Mutational analysis of a nanobody against a STAS/SEC14 domain-containing protein

The target is a STAS/SEC14 domain-containing protein from Maricaulis, and the sequence studied may represent a single domain of it. Its binding site combines a helical surface with neighbouring strands and loops. The binder is a nanobody (VHH) of 124 residues. All structures and binding effects described here come from computation rather than experiment.

Target sequence: MPVILEAGSPASLLLVRFSGTLAPDGAAEDLARISEESAGYSALLADWREAEIALSTIEFMSLTDDWFRMPAARLKAAHIFHAERHKDQAMLFQTKGFLVGGQFRVFSEYGEARSWLDAWTGPRA

Starting nanobody sequence: QVQLQESGGGLVQAGESLRLSCAASGGTSSIIAMGWFRQAPGKEREFVASIVWSDGGTYAMDFVKGRFTISRDNSKNTLYLQMNSLKPEDTAVYYCAALVGGDPGNLASAEIYWGQGTQVTVSS

Modelled complex:
Amino acid sequence: MPVILEAGSPASLLLVRFSGTLAPDGAAEDLARISEESAGYSALLADWREAEIALSTIEFMSLTDDWFRMPAARLKAAHIFHAERHKDQAMLFQTKGFLVGGQFRVFSEYGEARSWLDAWTGPRA
Amino acid sequence: QVQLQESGGGLVQAGESLRLSCAASGGTSSIIAMGWFRQAPGKEREFVASIVWSDGGTYAMDFVKGRFTISRDNSKNTLYLQMNSLKPEDTAVYYCAALVGGDPGNLASAEIYWGQGTQVTVSS
């Protein structure tokens, strides 16, 4: 699964872009790599819009549960899903995160996600 | 627009119980989930417990398991938090929150609504 990781602007922001197919084989490893790379960052922006999520509802629920147990899920995060193709996944991800008190929001547009992240100044501001 | 009103806070002795209520009004048919958060003086707001509105499935933090029970009354659109065996460390302002779905064609923009909070003070 192609996952592109880049330092953003500011450099404390990790940009994650998913492309290609997110399948049961390898999905957990992709998320673990993102969590490992997130060390040293204070915020995360994950863009899922180009991903084909080839996971069943149960598989996606399990992956989401695994994510929210990872250190990266403690970062302030914006997740961008395709409004139509990812409707169910976006709802499930947002609900799971709310239920565990996650520090994140789900969007369907980059500009909204970025504006929300830029408004966050962290605990010390 | 959903509005949330907490009640039931107060001053109690350690070991006693309190029951918090959160009445939801306005636009309540789009509520996906509700939960309780708390904020102690000088600390960040922390998650306590939540409930899925459609089926009543619950989640709670380990530090409150066995002591706090979250529940709901769908007919009154009211969320409850039964707090037993209270400790001084439970002293905080308790906030009700609701996750509310947006336009069906834009569910990724769901919003979180917050109540004004109710003070719980547990003396030793």
């Amino acid at each position: 699964m192609p996952v592109i990781l880049e330092a953003g602007s500011p450099a404390s922001l990790l940009l994650v872009r998913f492309s290609g197919t997110l399948a049961p084989d390898g999905a957990a490893e992709d998320l673990a790599r993102i969590s490992e790379e997130s060390a040293g960052y204070s915020a995360l922006l994950a863009d899922w819009r180009e991903a084909e999520i080839a996971l069943s509802t149960i598989e996606f629920m399990s992956l989401t549960d695994d994510w929210f147990r990872m250190p990266a899920a403690r970062l302030k995060a914006a997740h961008i899903f395709h409004a139509e193709r990812h409707k169910d996944q976006a709802m499930l991800f947002q609900t799971k995160g709310f239920l565990v008190g996650g520090q994140f929001r789900v969007f369907s547009e980059y500009g909204e996600a970025r504006s929300w992240l830029d408004a966050w100044t962290g605990p010390r501001a | 627009q959903v509005q949330l009103q907490e009640s039931g806070g107060g001053l109690v002795q350690a070991g006693e119980s309190l029951r918090l209520s959160c009445a939801a009004s306005g636009g309540t048919s789009s509520i996906i989930a509700m939960g309780w958060f708390r904020q102690a003086p000088g600390k960040e707001r922390e998650f306590v417990a939540s409930i899925v509105w459609s089926d009543g499935g619950t989640y709670a933090m380990d530090f409150v398991k066995g002591r706090f029970t979250i529940s709901r009354d769908n007919s009154k659109n009211t969320l409850y938090l039964q707090m037993n065996s209270l400790k001084p460390e439970d002293t905080a302002v308790y906030y009700c929150a609701a996750l509310v779905g947006g336009d069906p064609g834009n569910l990724a923009s769901a919003e979180i609504y917050w109540g004004q909070g109710t003070q719980v003070t547990v003396s030793s």

Residues are numbered sequentially along each chain, without an antibody numbering scheme. The helical part of the site runs from target K87 to V100, the strands contribute F81 and R105 to F107, and the loops include H82, A83, G101 and S108. In the starting model, CDR1 rests on target M91, T95 and F98, while CDR2 and the framework cover target L99 to G101. CDR3 reaches along the helical surface and across to target F107 and S108. Each step mutates the current lead, initially the starting nanobody, and is compared with it.

1. G35A adds a methyl group to a CDR1 glycine that only grazes target F98. The variant's affinity is estimated to be lower than that of the current lead, which is retained. No reliable pose emerges, so the cause is uncertain, but there may be little room for a side chain so near the target's aromatic ring.

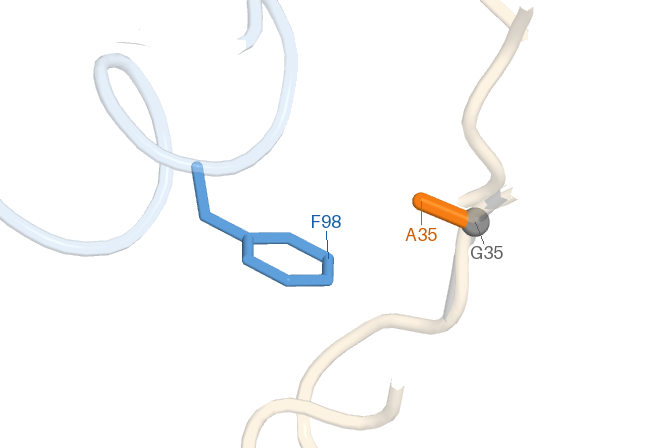
G35A near target F98, with the variant laid onto the earlier pose; in all close-ups the old side chain is gray, the new one orange and target residues blue. The close-ups each come from a single predicted structure, whose polar contacts are dashed; the text goes by what most predictions agree on, which may be fewer bonds.

2. S50T alters a CDR2 serine that packs against target L99 and hydrogen-bonds to its backbone. The predicted affinity is compromised, and the mutation is discarded. The complex cannot be modelled with confidence. Threonine keeps the hydroxyl, so its extra methyl group may crowd the site or turn that hydroxyl away from its partner.

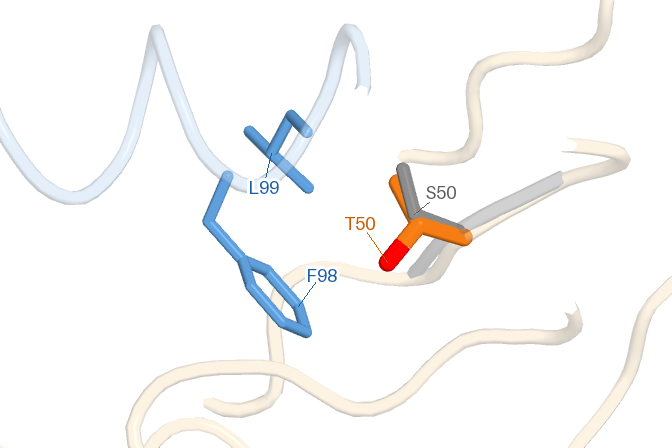
S50T beside target F98 and L99, with the variant laid onto the earlier pose.

3. I51L+L107Y changes a CDR2 residue that brushes target L99 and a CDR3 residue that packs on target K87 and M91. The prediction suggests little effect on affinity, and the lead is unchanged. Binder L51 remains peripheral, while Y107 packs on target M91 but no longer on K87. The larger ring apparently finds no additional surface to cover.

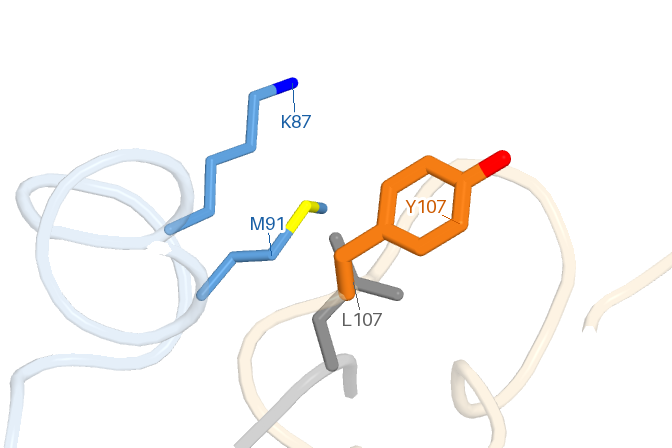
L107Y with target K87 and M91.

4. L107G removes the CDR3 leucine side chain from its place against target K87 and M91. Carrying this mutation, the nanobody is predicted to bind better, and it becomes the current lead. The glycine only skims target A83, K87 and M91, so contacts do not explain the gain. Leucine may have fitted awkwardly, or glycine may let the loop relax.

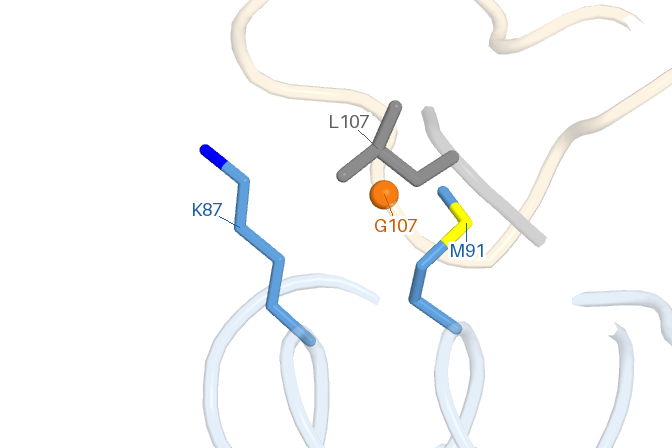
L107G with target K87 and M91.

5. S30G+G107F changes a CDR1 serine with no steady target contact and places a ring on the lightly touching CDR3 glycine. The variant is expected to bind more tightly than the current lead and replaces it. Binder G30 makes no steady contact either, whereas binder F107 settles among target F81, H82, A83, K87, A90, M91, V106, F107 and S108, with a backbone hydrogen bond to Q94. Elsewhere, binder Y59 gains a hydrogen bond to target K96, and binder I32 leaves target M91. Filling this largely nonpolar pocket between helix and strands is the likeliest benefit, although the two mutations are not separated. Tyrosine did not reach the pocket in step 3, perhaps because its hydroxyl is hard to bury there.

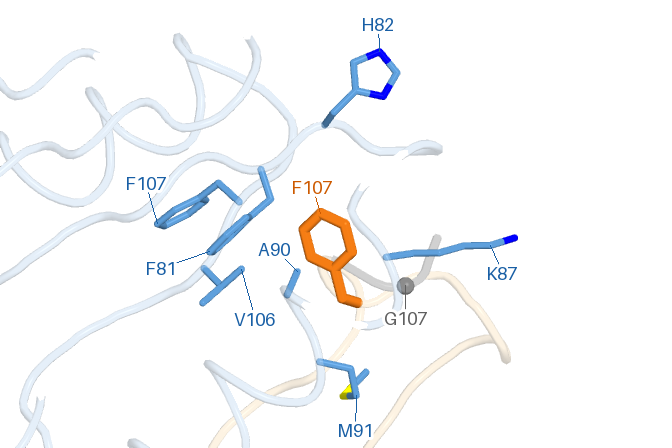
G107F with target F81, H82, K87, A90, M91, V106 and F107.

6. S50I+F107R replaces both the serine bonded to the backbone of target L99 and the phenylalanine in the pocket. Predicted binding falls sharply, and neither mutation is kept. No dependable pose is obtained. Isoleucine cannot form the serine's hydrogen bond, and arginine would bring charge into a greasy pocket beside target K87, so either could be responsible.

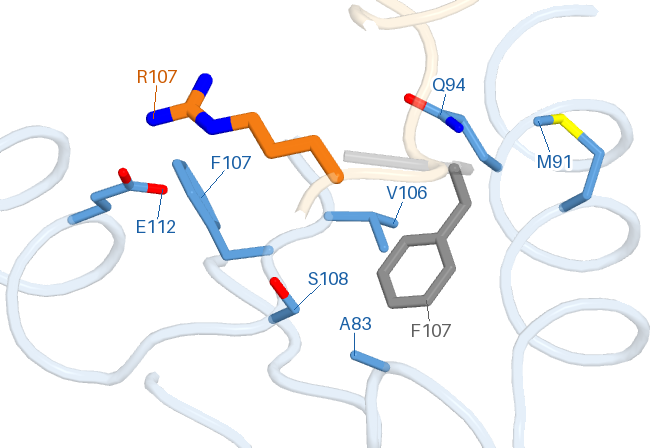
F107R with target A83, M91, Q94, V106, F107, S108 and E112, the variant laid onto the earlier pose.

7. V52G+F107L removes a CDR2 side chain that packs on target L99 and exchanges the pocket phenylalanine for leucine. Affinity is estimated to be far below that of the current lead, which stands. The model again fails to place the binder with confidence. Both mutations withdraw packing surface, and their shares of the loss cannot be distinguished.

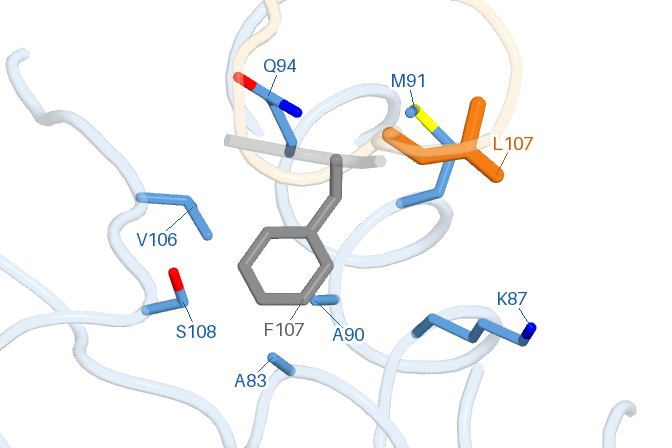
F107L with target A83, K87, A90, M91, Q94, V106 and S108, the variant laid onto the earlier pose.

8. W53R+E111K changes a CDR2 tryptophan without steady target contact and a CDR3 glutamate that forms a salt bridge with target R105. The pair is classed as reducing predicted affinity and is set aside. Neither new residue holds a steady contact, and binder F107 loses its packing on target M91. Reversing the charge opposite an arginine is a plausible cause, though W53R may also contribute.

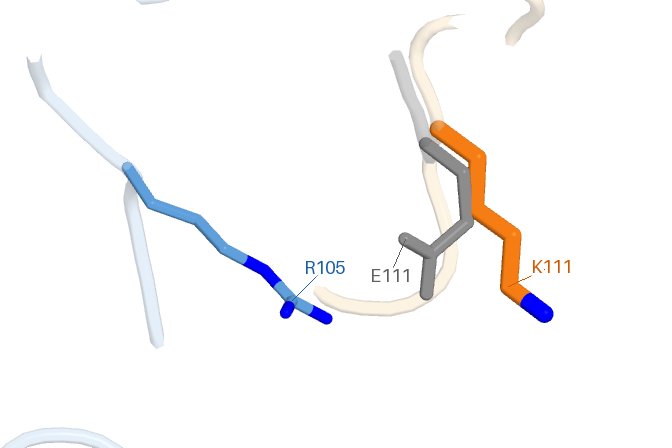
E111K with target R105.

9. V52D introduces a carboxylate where the CDR2 valine packs on target L99. The calculation points to a gain in affinity, and the variant becomes the current lead. Aspartate packs on the same leucine and acquires no new partner, so the contacts leave the improvement unexplained. An effect on the shape of CDR2 is one possibility.

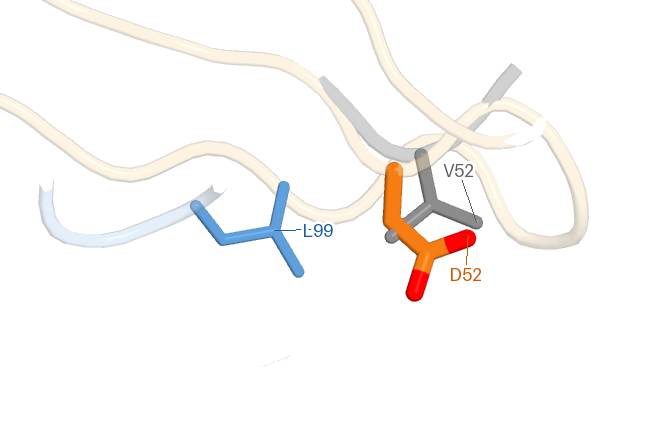
V52D with target L99.

10. D52K+F107L reverses the charge of the residue lying against target L99 and again substitutes leucine for the pocket phenylalanine. With these mutations the nanobody is predicted to bind far worse, and the lead is retained. Binder K52 still packs on target L99, but binder A33 no longer does. In the pocket, binder L107 packs only on target A90, and the backbone hydrogen bond to Q94 disappears. Together with steps 4 and 7, this suggests that leucine fills the pocket poorly, although a penalty from the lysine cannot be excluded.

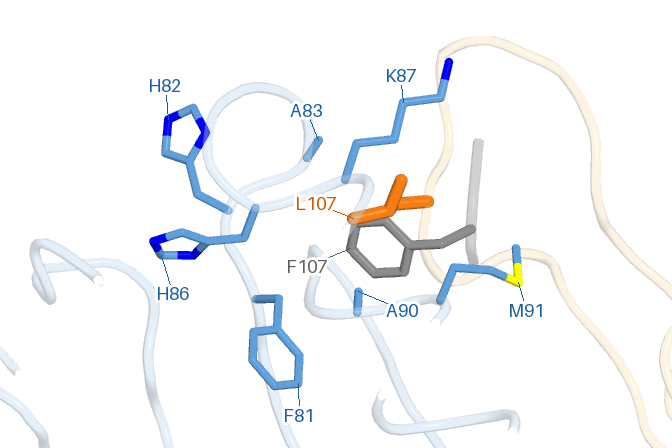
F107L with target F81, H82, A83, H86, K87, A90 and M91.

11. S50N offers an amide in place of the hydroxyl that bonds to the backbone of target L99. The variant is expected to bind much more weakly than the current lead and is dropped. It yields no trustworthy pose. Threonine, isoleucine and asparagine are all larger than serine, which suggests that this position needs small size as well as a hydrogen-bonding group.

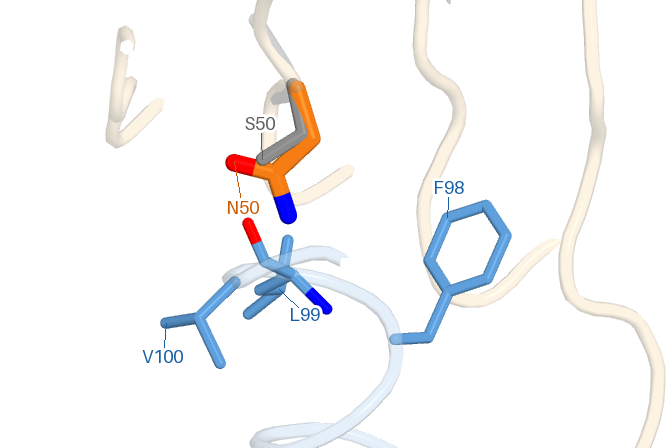
S50N near target F98, L99 and V100, with the variant laid onto the earlier pose.

12. Y59K replaces a CDR2 tyrosine that packs on target L99 and hydrogen-bonds to target K96. Modelled binding drops steeply, so the tyrosine stays. Both interactions are lost, and the new lysine lies close to target K96. Repulsion between the like charges probably compounds the loss of aromatic packing.

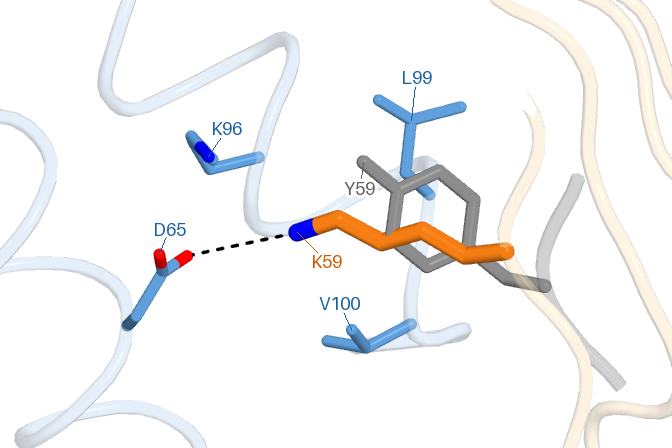
Y59K with target D65, K96, L99 and V100.

13. M34F+A108Q enlarges a CDR1 residue that grazes target F98 and a CDR3 residue in light contact with target R105, F107 and S108. The estimated affinity is much lower than that of the current lead, and both mutations are rejected. Binder Q108 packs on target F107 and S108 and hydrogen-bonds to target S108 and E112, while binder F34 remains marginal. Binder F107, however, loses contact with target H82. The glutamine may shift its neighbour in the pocket, or F34 may strain the nanobody core, where this position usually points. Added hydrogen bonds do not by themselves ensure a better prediction.

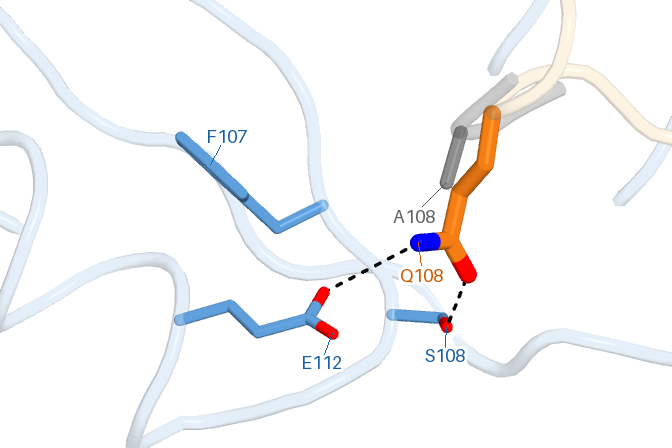
A108Q with target F107, S108 and E112.

14. I32L+F107W alters a CDR1 isoleucine resting on target T95 and enlarges the ring in the pocket. Predicted affinity is impaired, leaving the lead in place. Binder L32 packs on target M91 instead of T95. The tryptophan occupies much of the pocket and hydrogen-bonds to the backbone of target A83, but lacks the packing on H82 and the backbone bond to Q94. The indole may be too large to sit as phenylalanine does, though the CDR1 change could also matter.

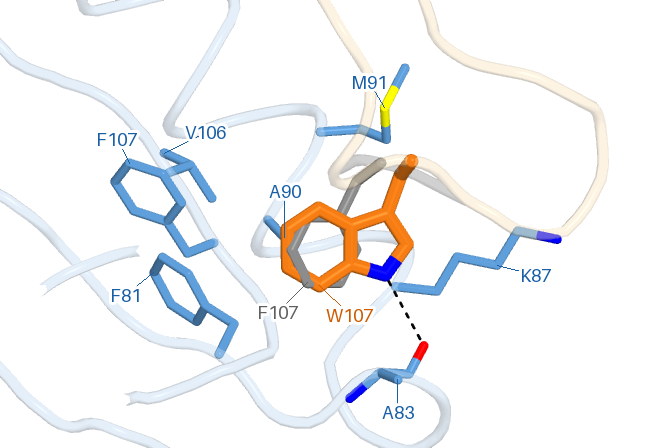
F107W with target F81, A83, K87, A90, M91, V106 and F107.

15. A33V+I51H changes a CDR1 alanine packed against target F98 and L99 and the CDR2 isoleucine that brushes target L99. The prediction indicates a large loss of affinity, and the pair is not carried forward. No convincing pose is found. Valine may overfill a close contact, or the polar histidine may unsettle the base of CDR2.

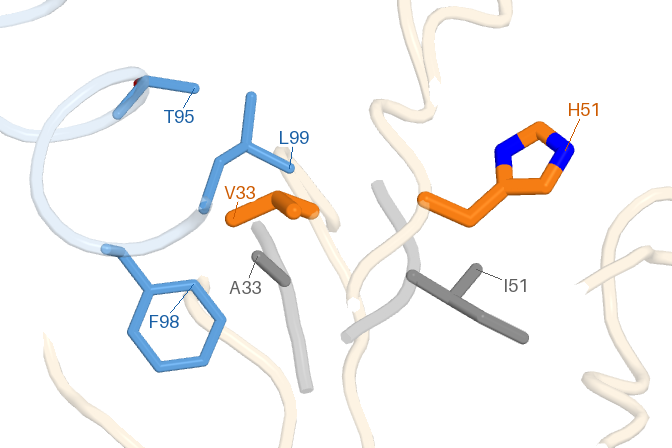
A33V+I51H with target T95, F98 and L99.

16. G102R+A110V modifies a CDR3 glycine with no steady target contact and a CDR3 alanine that lightly touches target M91, Q94 and R105. Carrying both, the nanobody is computed to bind better and becomes the current lead. Binder V110 now packs on target M91 and Q94, whereas R102 finds no steady partner. Closer nonpolar packing on the helix is the more evident explanation, but the arginine could act indirectly through the loop.

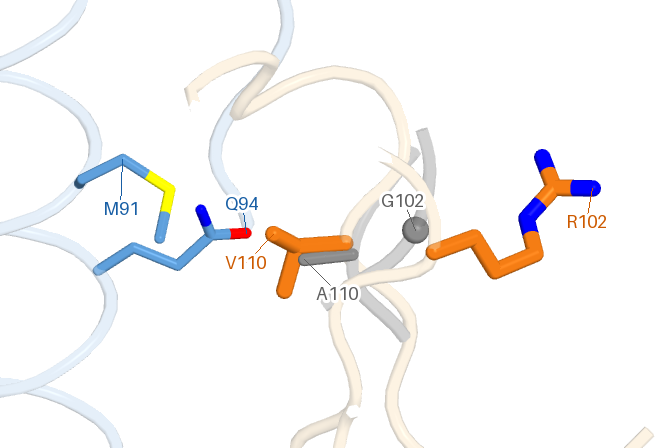
A110V and G102R with target M91 and Q94.

17. G101L adds a hydrophobic side chain to another CDR3 glycine without steady target contact. The variant is expected to bind more tightly and is adopted as the current lead. Binder L101 packs on target M91, while binder L99 gives up its packing on target Q94. Covering more of the methionine probably outweighs that loss.

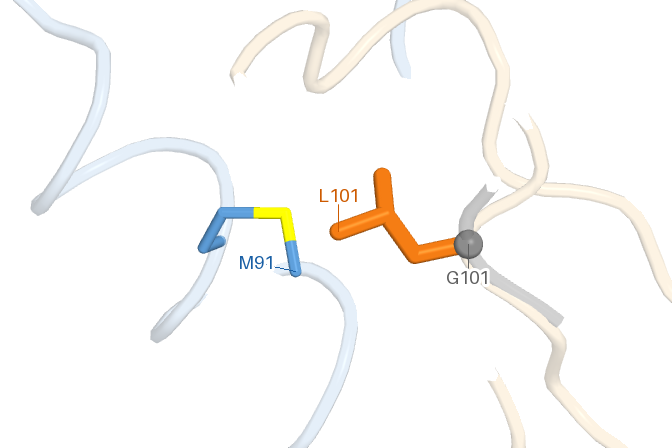
G101L with target M91.

The best design overall is the product of step 17, which differs from the start by S30G+V52D+G101L+G102R+L107F+A110V. It is predicted to bind far better than the starting nanobody, and its interface is modelled with confidence.

Final nanobody sequence: QVQLQESGGGLVQAGESLRLSCAASGGTSGIIAMGWFRQAPGKEREFVASIDWSDGGTYAMDFVKGRFTISRDNSKNTLYLQMNSLKPEDTAVYYCAALVLRDPGNFASVEIYWGQGTQVTVSS

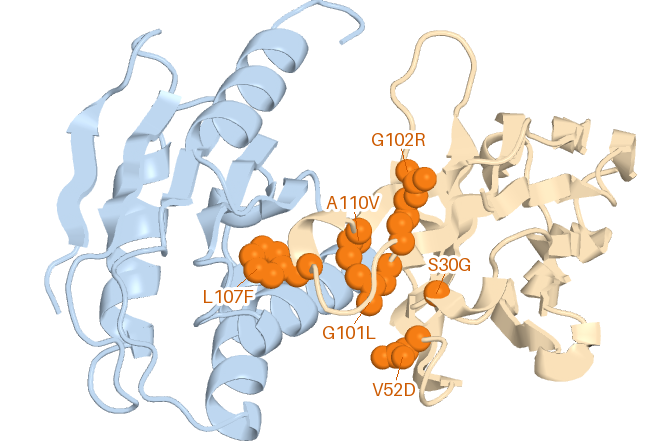
The final complex, with the target in pale blue, the binder in pale orange and side chains that differ from the start as orange spheres.

The predictions favor a binder that engages two regions of this target. The first is the pocket lined by target F81, H82, A83, K87, A90, M91 and V106. Phenylalanine at binder position 107 suits it best among the residues tried, while variants with leucine, tryptophan or arginine in its place fare worse, though always alongside a second mutation. At the rim, the models favor aliphatic side chains at binder positions 101 and 110 against target M91, and an acidic residue at binder position 111 opposite target R105.

The second region is the hydrophobic patch at target F98 and L99. Here the predictions favor small residues at close quarters, namely binder G35, probably A33, and especially S50 with its hydrogen bond to the target backbone. Binder F47, Y59, A97, L99 and I112 supply the surrounding packing, and aspartate is preferred to valine at binder position 52 for reasons the contacts do not reveal. The models argue against added bulk at binder positions 35 and 50, positive charge facing target K96 or R105, and new polar contacts that come at the expense of the ring's fit in the pocket.